The target is a DUF961 family protein from Staphylococcus: MDLVVDFEKTFGEINFLGKEEKEVTKPTSDGGYTKTGEKFYKYTLASEVTGKDIVVKCDKEHEFKRFEPVKLVNGTVKPYVQNSGNFSMVNFSINAEDITSAGASSVDSVPNSKSQSK

The starting binder is an antibody Fv: VH: QVHLVQSGSELKKPGASVKVSCKASGYNFTRSSLKWVRQAPGQGLEWMGWIDVIFGTPAYAQGFTGRFVFSLDTSVDTAFLEISSLKTEDTGIYYCATRLLRPRRRGPRPWEMREVWGRGTLVTVSS VL: QSVLTQPPSASGTPGQSVNISCSGSSSNSGTNSFYWYQQLPGTAPKLLIYRDDVRSSGVPDRFSGSKSDTSASLAISGLRSEDEADYYCATYDADLNIYLFGGGTKLTVL

All structures and binding effects described here, however plausible, are computed predictions and have not been measured.

The first mutant is L:A94Y (H: and L: mark the binder's heavy and light chains, target residues have no prefix, and each chain is numbered sequentially). In CDR-L3, L:Ala94 rests against Asp53 and Ile54. The substitution is predicted to make a far looser binder than the starting design. No reliable pose emerges, possibly because a site that fits a methyl group has no room for a phenol ring. The starting design remains the template, meaning the best design so far, which is replaced only when a mutant improves on it.

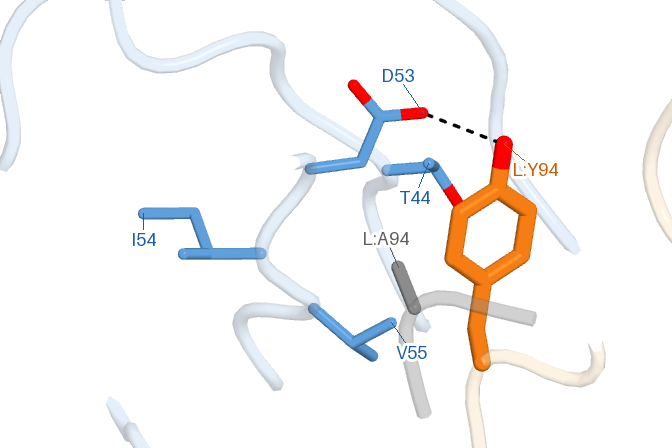
L:A94Y is shown with Thr44, Asp53, Ile54 and Val55, with the old side chain gray, the new one orange and target residues blue. In every panel, a dashed line is a polar contact in that particular model; the text counts only contacts that most of the models share.

L:Y35K replaces a CDR-L1 tyrosine that only grazes Asp53. Introduced into the template, it produces a predicted loss in binding. The mutant cannot be placed on the target with confidence. A lysine near an aspartate looks attractive, but the ring may be needed to support the surrounding loops.

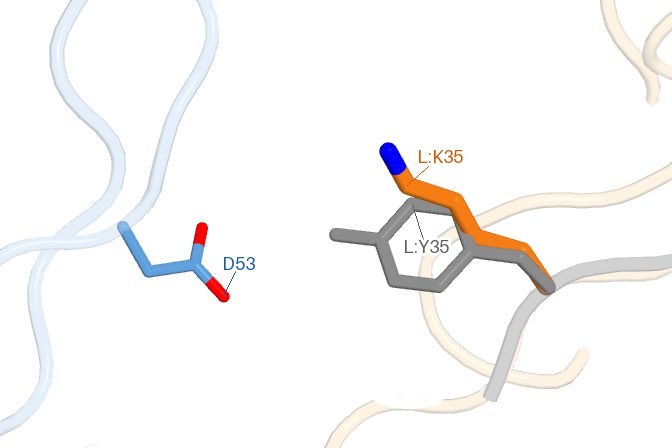
L:Y35K is overlaid on the template's pose beside Asp53.

H:R31K alters CDR-H1, where H:Arg31 lies against Val49. With this substitution in place, the binder is expected to hold the target about as before. The shorter lysine scarcely reaches Val49, which suggests that this contact contributes little.

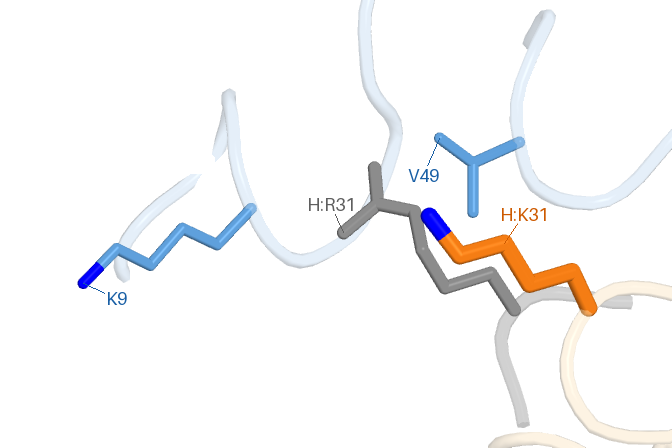
H:R31K is shown with Lys9 and Val49.

H:R99M replaces a CDR-H3 arginine that lies against Gly51 and hydrogen-bonds to its backbone. Here the prediction is that binding goes up. Methionine keeps the packing without the hydrogen bond, and H:Ser33 gains contact with Lys52. Burying a charge costs solvation energy, so a flexible, neutral side chain may suit this spot better. The mutant becomes the template.

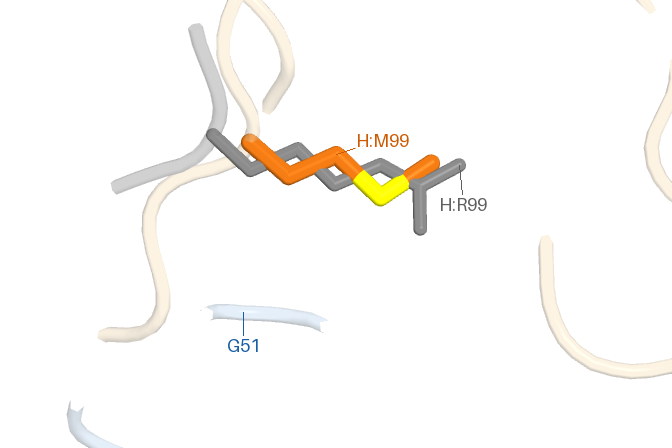
H:R99M is shown beside Gly51.

L:R51K changes a CDR-L2 arginine that touches Leu17, forms a salt bridge with Asp53 and makes a backbone hydrogen bond to Arg66. The template's predicted affinity is retained. Lysine reproduces these interactions, so either long, positive side chain appears to serve. With no gain, the template keeps arginine.

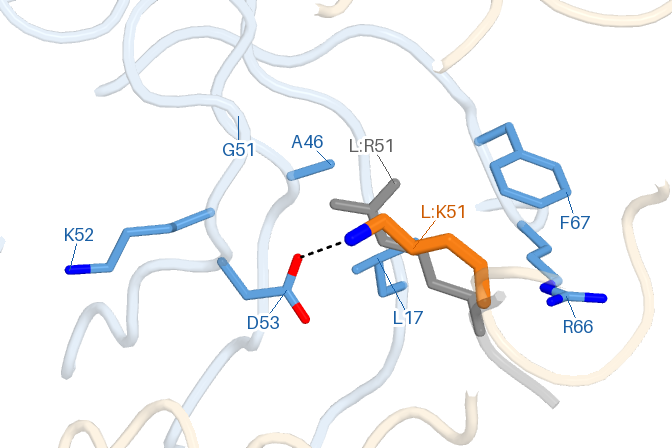
L:R51K is shown among target residues including Leu17, Asp53 and Arg66.

L:G30Q adds a side chain to a CDR-L1 position that has no lasting contact with the target. The modelled binder is neither tighter nor looser than the template. Glutamine brushes Glu20, while L:Thr31 gains contact with Lys19 and a hydrogen bond to Thr44. H:Trp111 meanwhile gives up Asn15 and Ala46 for Glu48, so gains and losses may cancel.

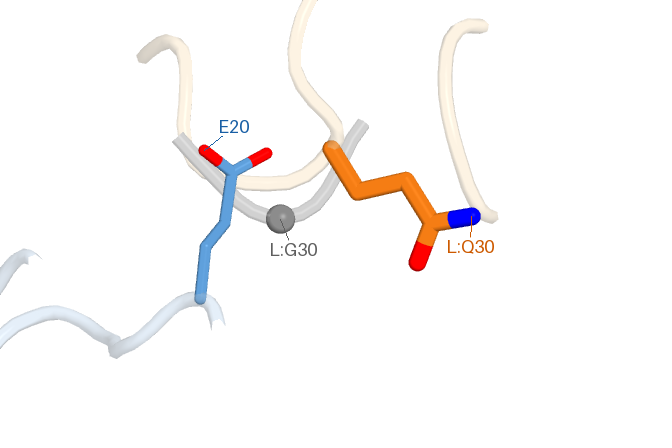
L:G30Q is shown beside Glu20.

H:T57Q lengthens a CDR-H2 residue that is in marginal contact with Phe92. In the template, it produces no net change in computed binding. Glutamine skims Val90 instead, L:Ala94 gains packing against Ile54, and H:Trp111 loses Phe67. Trading one glancing contact for another probably offers little.

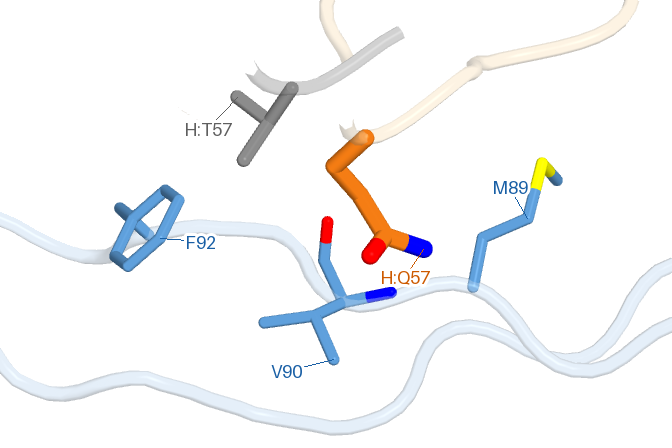
H:T57Q is shown with Met89, Val90 and Phe92.

H:L101F enlarges a CDR-H3 leucine that sits against Glu48 and Gly51. With phenylalanine there, the binder is predicted to bind much as before. The ring keeps Gly51 but not Glu48, so the extra bulk seems to be tolerated without adding useful packing.

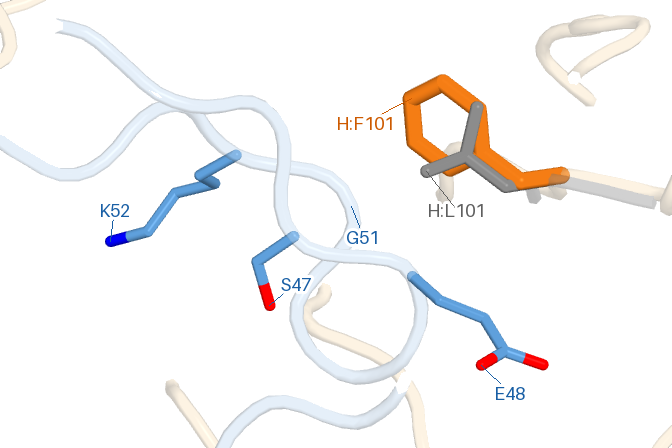
H:L101F is shown with Ser47, Glu48, Gly51 and Lys52.

L:Y35G removes the side chain of the CDR-L1 tyrosine at the edge of Asp53. The prediction is that binding falls sharply, and no dependable pose is found. So light a target contact cannot explain the loss. Since lysine is harmful here and glycine more so, the tyrosine's bulk probably helps hold the binding site in shape.

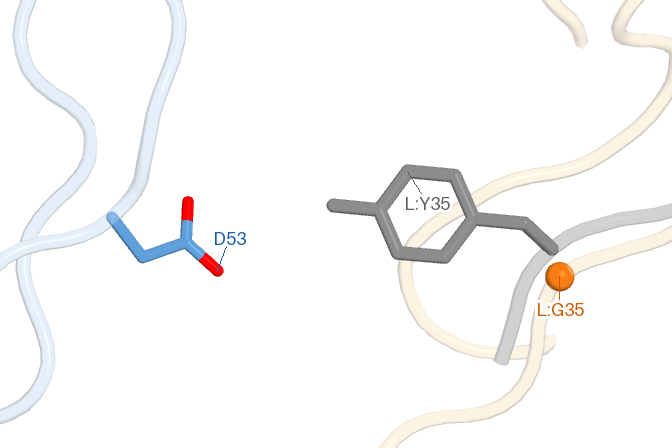
L:Y35G is overlaid on the template's pose next to Asp53.

H:W111K replaces a CDR-H3 tryptophan that hydrogen-bonds to Asn15 and lies against Asn15, Ala46 and Phe67. Predicted affinity improves over the template. The pose shifts, and lysine settles against Glu48, making a backbone hydrogen bond to it. H:Leu101 gains Val49, and new hydrogen bonds join L:Thr31 to Thr44 and L:Arg51 to the Gly51 backbone. The contacts of H:Arg31 with Val49, H:Ser33 with Lys52 and H:Arg109 with Phe67 are lost. Removing the rigid indole may let the Fv seat better, and a positive charge plausibly suits the acidic neighbor. This mutant, which also carries H:R99M, becomes the template.

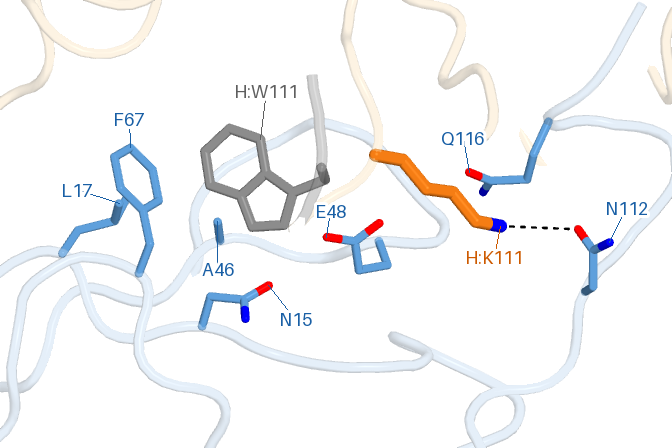
H:W111K is shown among target residues including Asn15, Ala46, Glu48 and Phe67.

L:Y92W enlarges the CDR-L3 aromatic residue that lies across Lys52 and Asp53. It is expected to make a looser binder than the template. Tryptophan touches the same residues, but the pose shifts, and although L:Thr31 gains Glu20, L:Asn97 loses its hydrogen bond to Lys52. The larger ring may disturb the fit around that lysine.

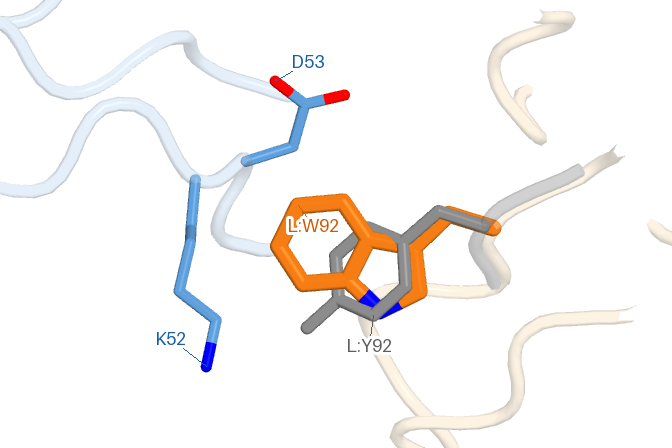
L:Y92W is shown with Lys52 and Asp53.

L:D95Y replaces a CDR-L3 aspartate that forms a salt bridge with Lys42, touches Val55 and makes a backbone hydrogen bond to Asn91. Introduced into the template, it produces a loss in modelled binding. Tyrosine lies against Lys42, Val55 and Lys57 but makes neither polar interaction. The hydrogen bonds from L:Thr31 to Thr44 and L:Arg51 to Gly51 also disappear, as does the salt bridge from L:Asp52 to Arg66. Packing apparently cannot replace a negative charge beside these lysines.

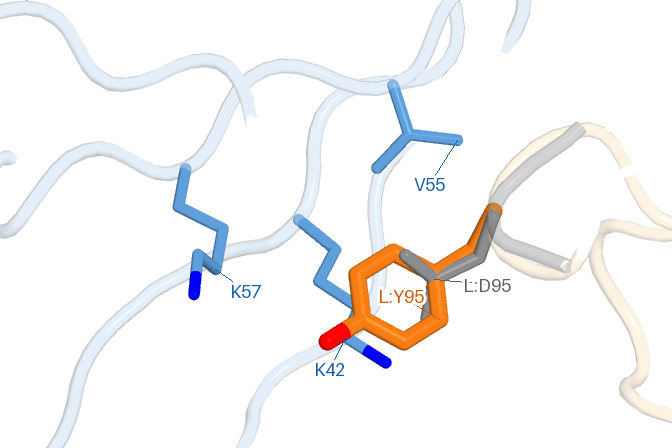
L:D95Y is shown with Lys42, Val55 and Lys57.

The next mutant is H:P103R + H:M113L + L:G30Y + L:D95E. In CDR-H3, H:Pro103 has no persistent target contact and H:Met113 rests on Gly51. L:Gly30 has no regular partner, while L:Asp95 engages Lys42, Val55 and Asn91. With these substitutions, the binder is predicted to bind more tightly. H:Arg103 still finds no stable contact, and H:Leu113 keeps Gly51. L:Tyr30 lies against Glu20 and hydrogen-bonds to the Lys19 backbone. L:Glu95 preserves the aspartate's interactions and, being one methylene longer, also forms a salt bridge with Lys57. The light-chain contacts offer a plausible explanation, but no substitution can be credited alone. All four pass into the template.

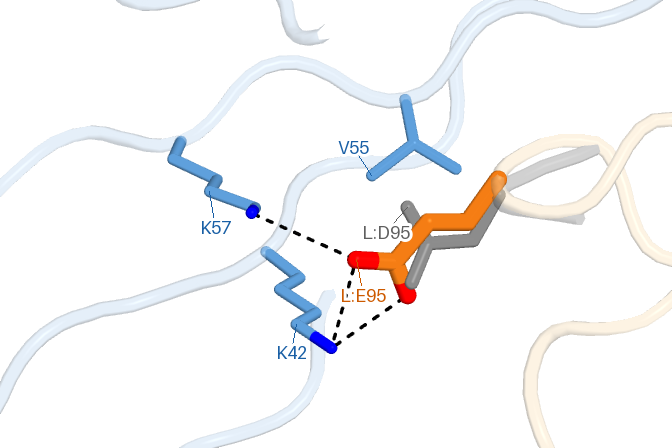
L:D95E is shown with Lys42, Val55 and Lys57.

L:V54F changes a CDR-L2 valine that leans on Phe67. Here the prediction is that binding goes down. Phenylalanine still meets Phe67, and the contacts do not explain the loss, although the larger ring may fit less comfortably.

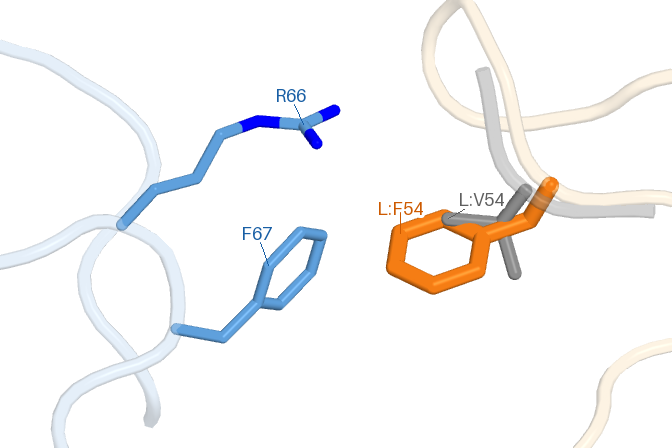
L:V54F is shown with Arg66 and Phe67.

L:Y30F + L:R51N + L:A94M + L:L96H alters all three light-chain loops. L:Tyr30 engages Lys19 and Glu20, and L:Arg51 reaches Leu17, Ala46, Gly51, Asp53 and Arg66. L:Ala94 sits against Asp53 and Ile54, while L:Leu96 only skirts Tyr80, Gln82 and Asn91. Predicted affinity is greatly diminished, and no trustworthy pose results. Asparagine cannot form the salt bridge to Asp53, methionine may crowd the alanine's site, and phenylalanine lacks a hydroxyl for hydrogen bonding. Any of the four substitutions could contribute, and none is kept.

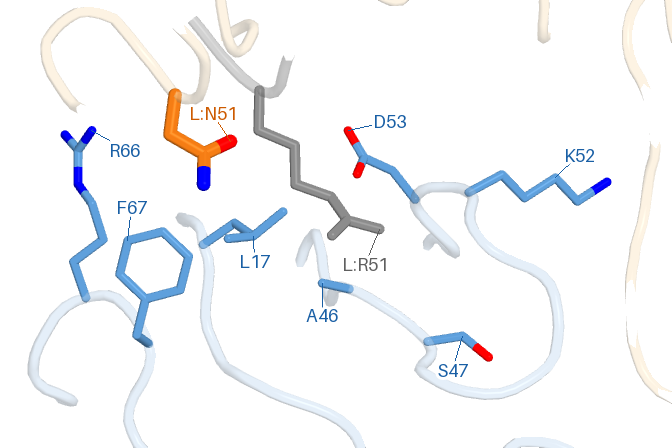
L:R51N is shown among target residues including Leu17, Ala46, Asp53 and Arg66.

L:L96K changes only the CDR-L3 leucine at the fringe of Tyr80, Gln82 and Asn91. It is expected to leave the binder neither tighter nor looser. Lysine makes faint contact with Gln82 and Asn91, so the position is probably exposed enough to accept a charge.

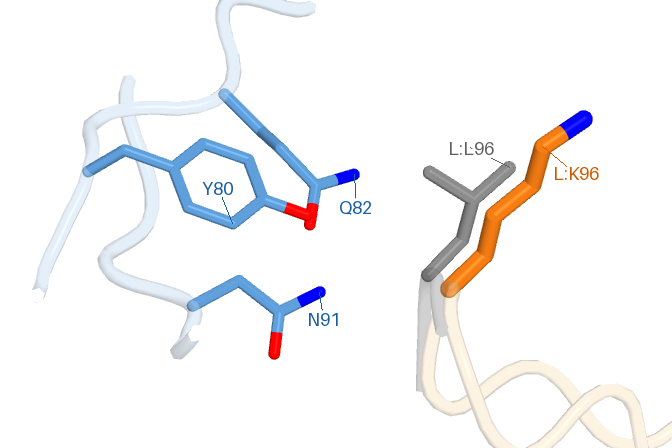
L:L96K is shown with Tyr80, Gln82 and Asn91.

H:T57Q is now made in the current template, where H:Thr57 has no consistent target contact. It produces no net change in predicted binding. Glutamine lies against Val90 and hydrogen-bonds to its backbone, and L:Arg51 gains Phe67. The new bond may only repay the cost of desolvating and ordering a flexible side chain, and the threonine stays.

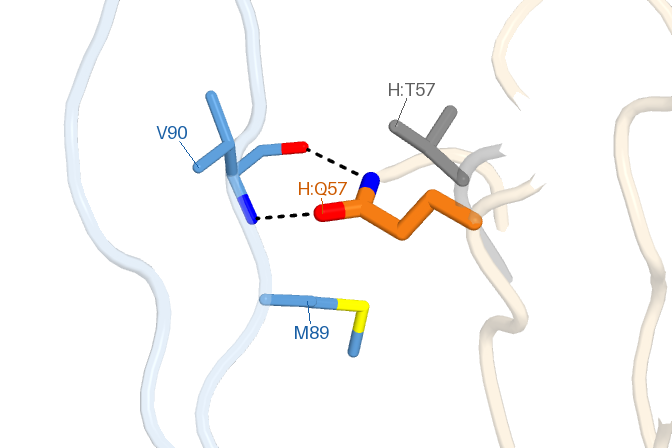
H:T57Q is shown with Met89 and Val90.

The best design overall carries H:R99M + H:P103R + H:W111K + H:M113L + L:G30Y + L:D95E. It is predicted to bind far better than the starting design, and its interface is modelled with moderate confidence.

Its sequence is: VH: QVHLVQSGSELKKPGASVKVSCKASGYNFTRSSLKWVRQAPGQGLEWMGWIDVIFGTPAYAQGFTGRFVFSLDTSVDTAFLEISSLKTEDTGIYYCATMLLRRRRRGPRPKELREVWGRGTLVTVSS VL: QSVLTQPPSASGTPGQSVNISCSGSSSNSYTNSFYWYQQLPGTAPKLLIYRDDVRSSGVPDRFSGSKSDTSASLAISGLRSEDEADYYCATYDAELNIYLFGGGTKLTVL

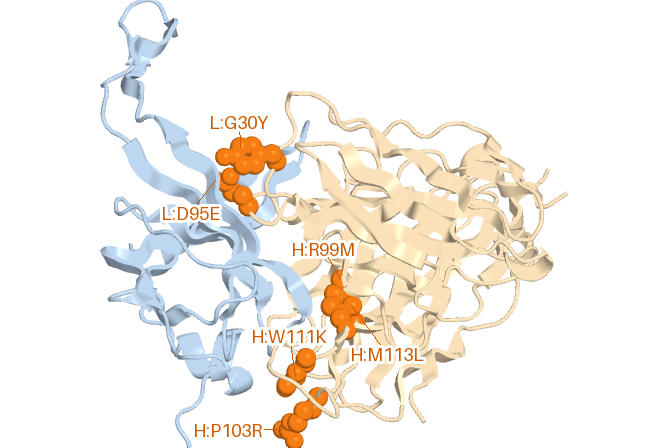
The whole final complex is shown with the target pale blue, the binder pale orange and the side chains that differ from the start as orange spheres.

Against this target, the predictions favor a light chain that matches the surface charges. They support arginine or lysine at L:51 for Asp53, and an acid at L:95 for Lys42, with glutamate also reaching Lys57. L:Asp52 and L:Asp53 pair with Arg66, H:Arg109 pairs with Glu13, and H:Trp50 and L:Asn97 hold Lys52, although none of these positions is tested by substitution. In CDR-H3, the predictions prefer neutral methionine to arginine at H:99, and lysine to tryptophan at H:111 near Glu48, with hydrophobic side chains at H:101 and H:113 covering Gly51. Tyrosine at L:30 reaches Lys19 and Glu20, but like L:Glu95 it is favored only as part of a combination.

The predictions argue for keeping L:Tyr35 despite its slight target contact, and against removing the charge at L:95 or, less certainly, at L:51. They also disfavor larger aromatic side chains in place of L:Val54, L:Tyr92 and especially L:Ala94. The substitutions tried at the peripheral positions H:31, H:57 and L:96 make little difference. On the whole, complementary charge and side chains sized to the available space fare better in the models than added bulk at existing contacts.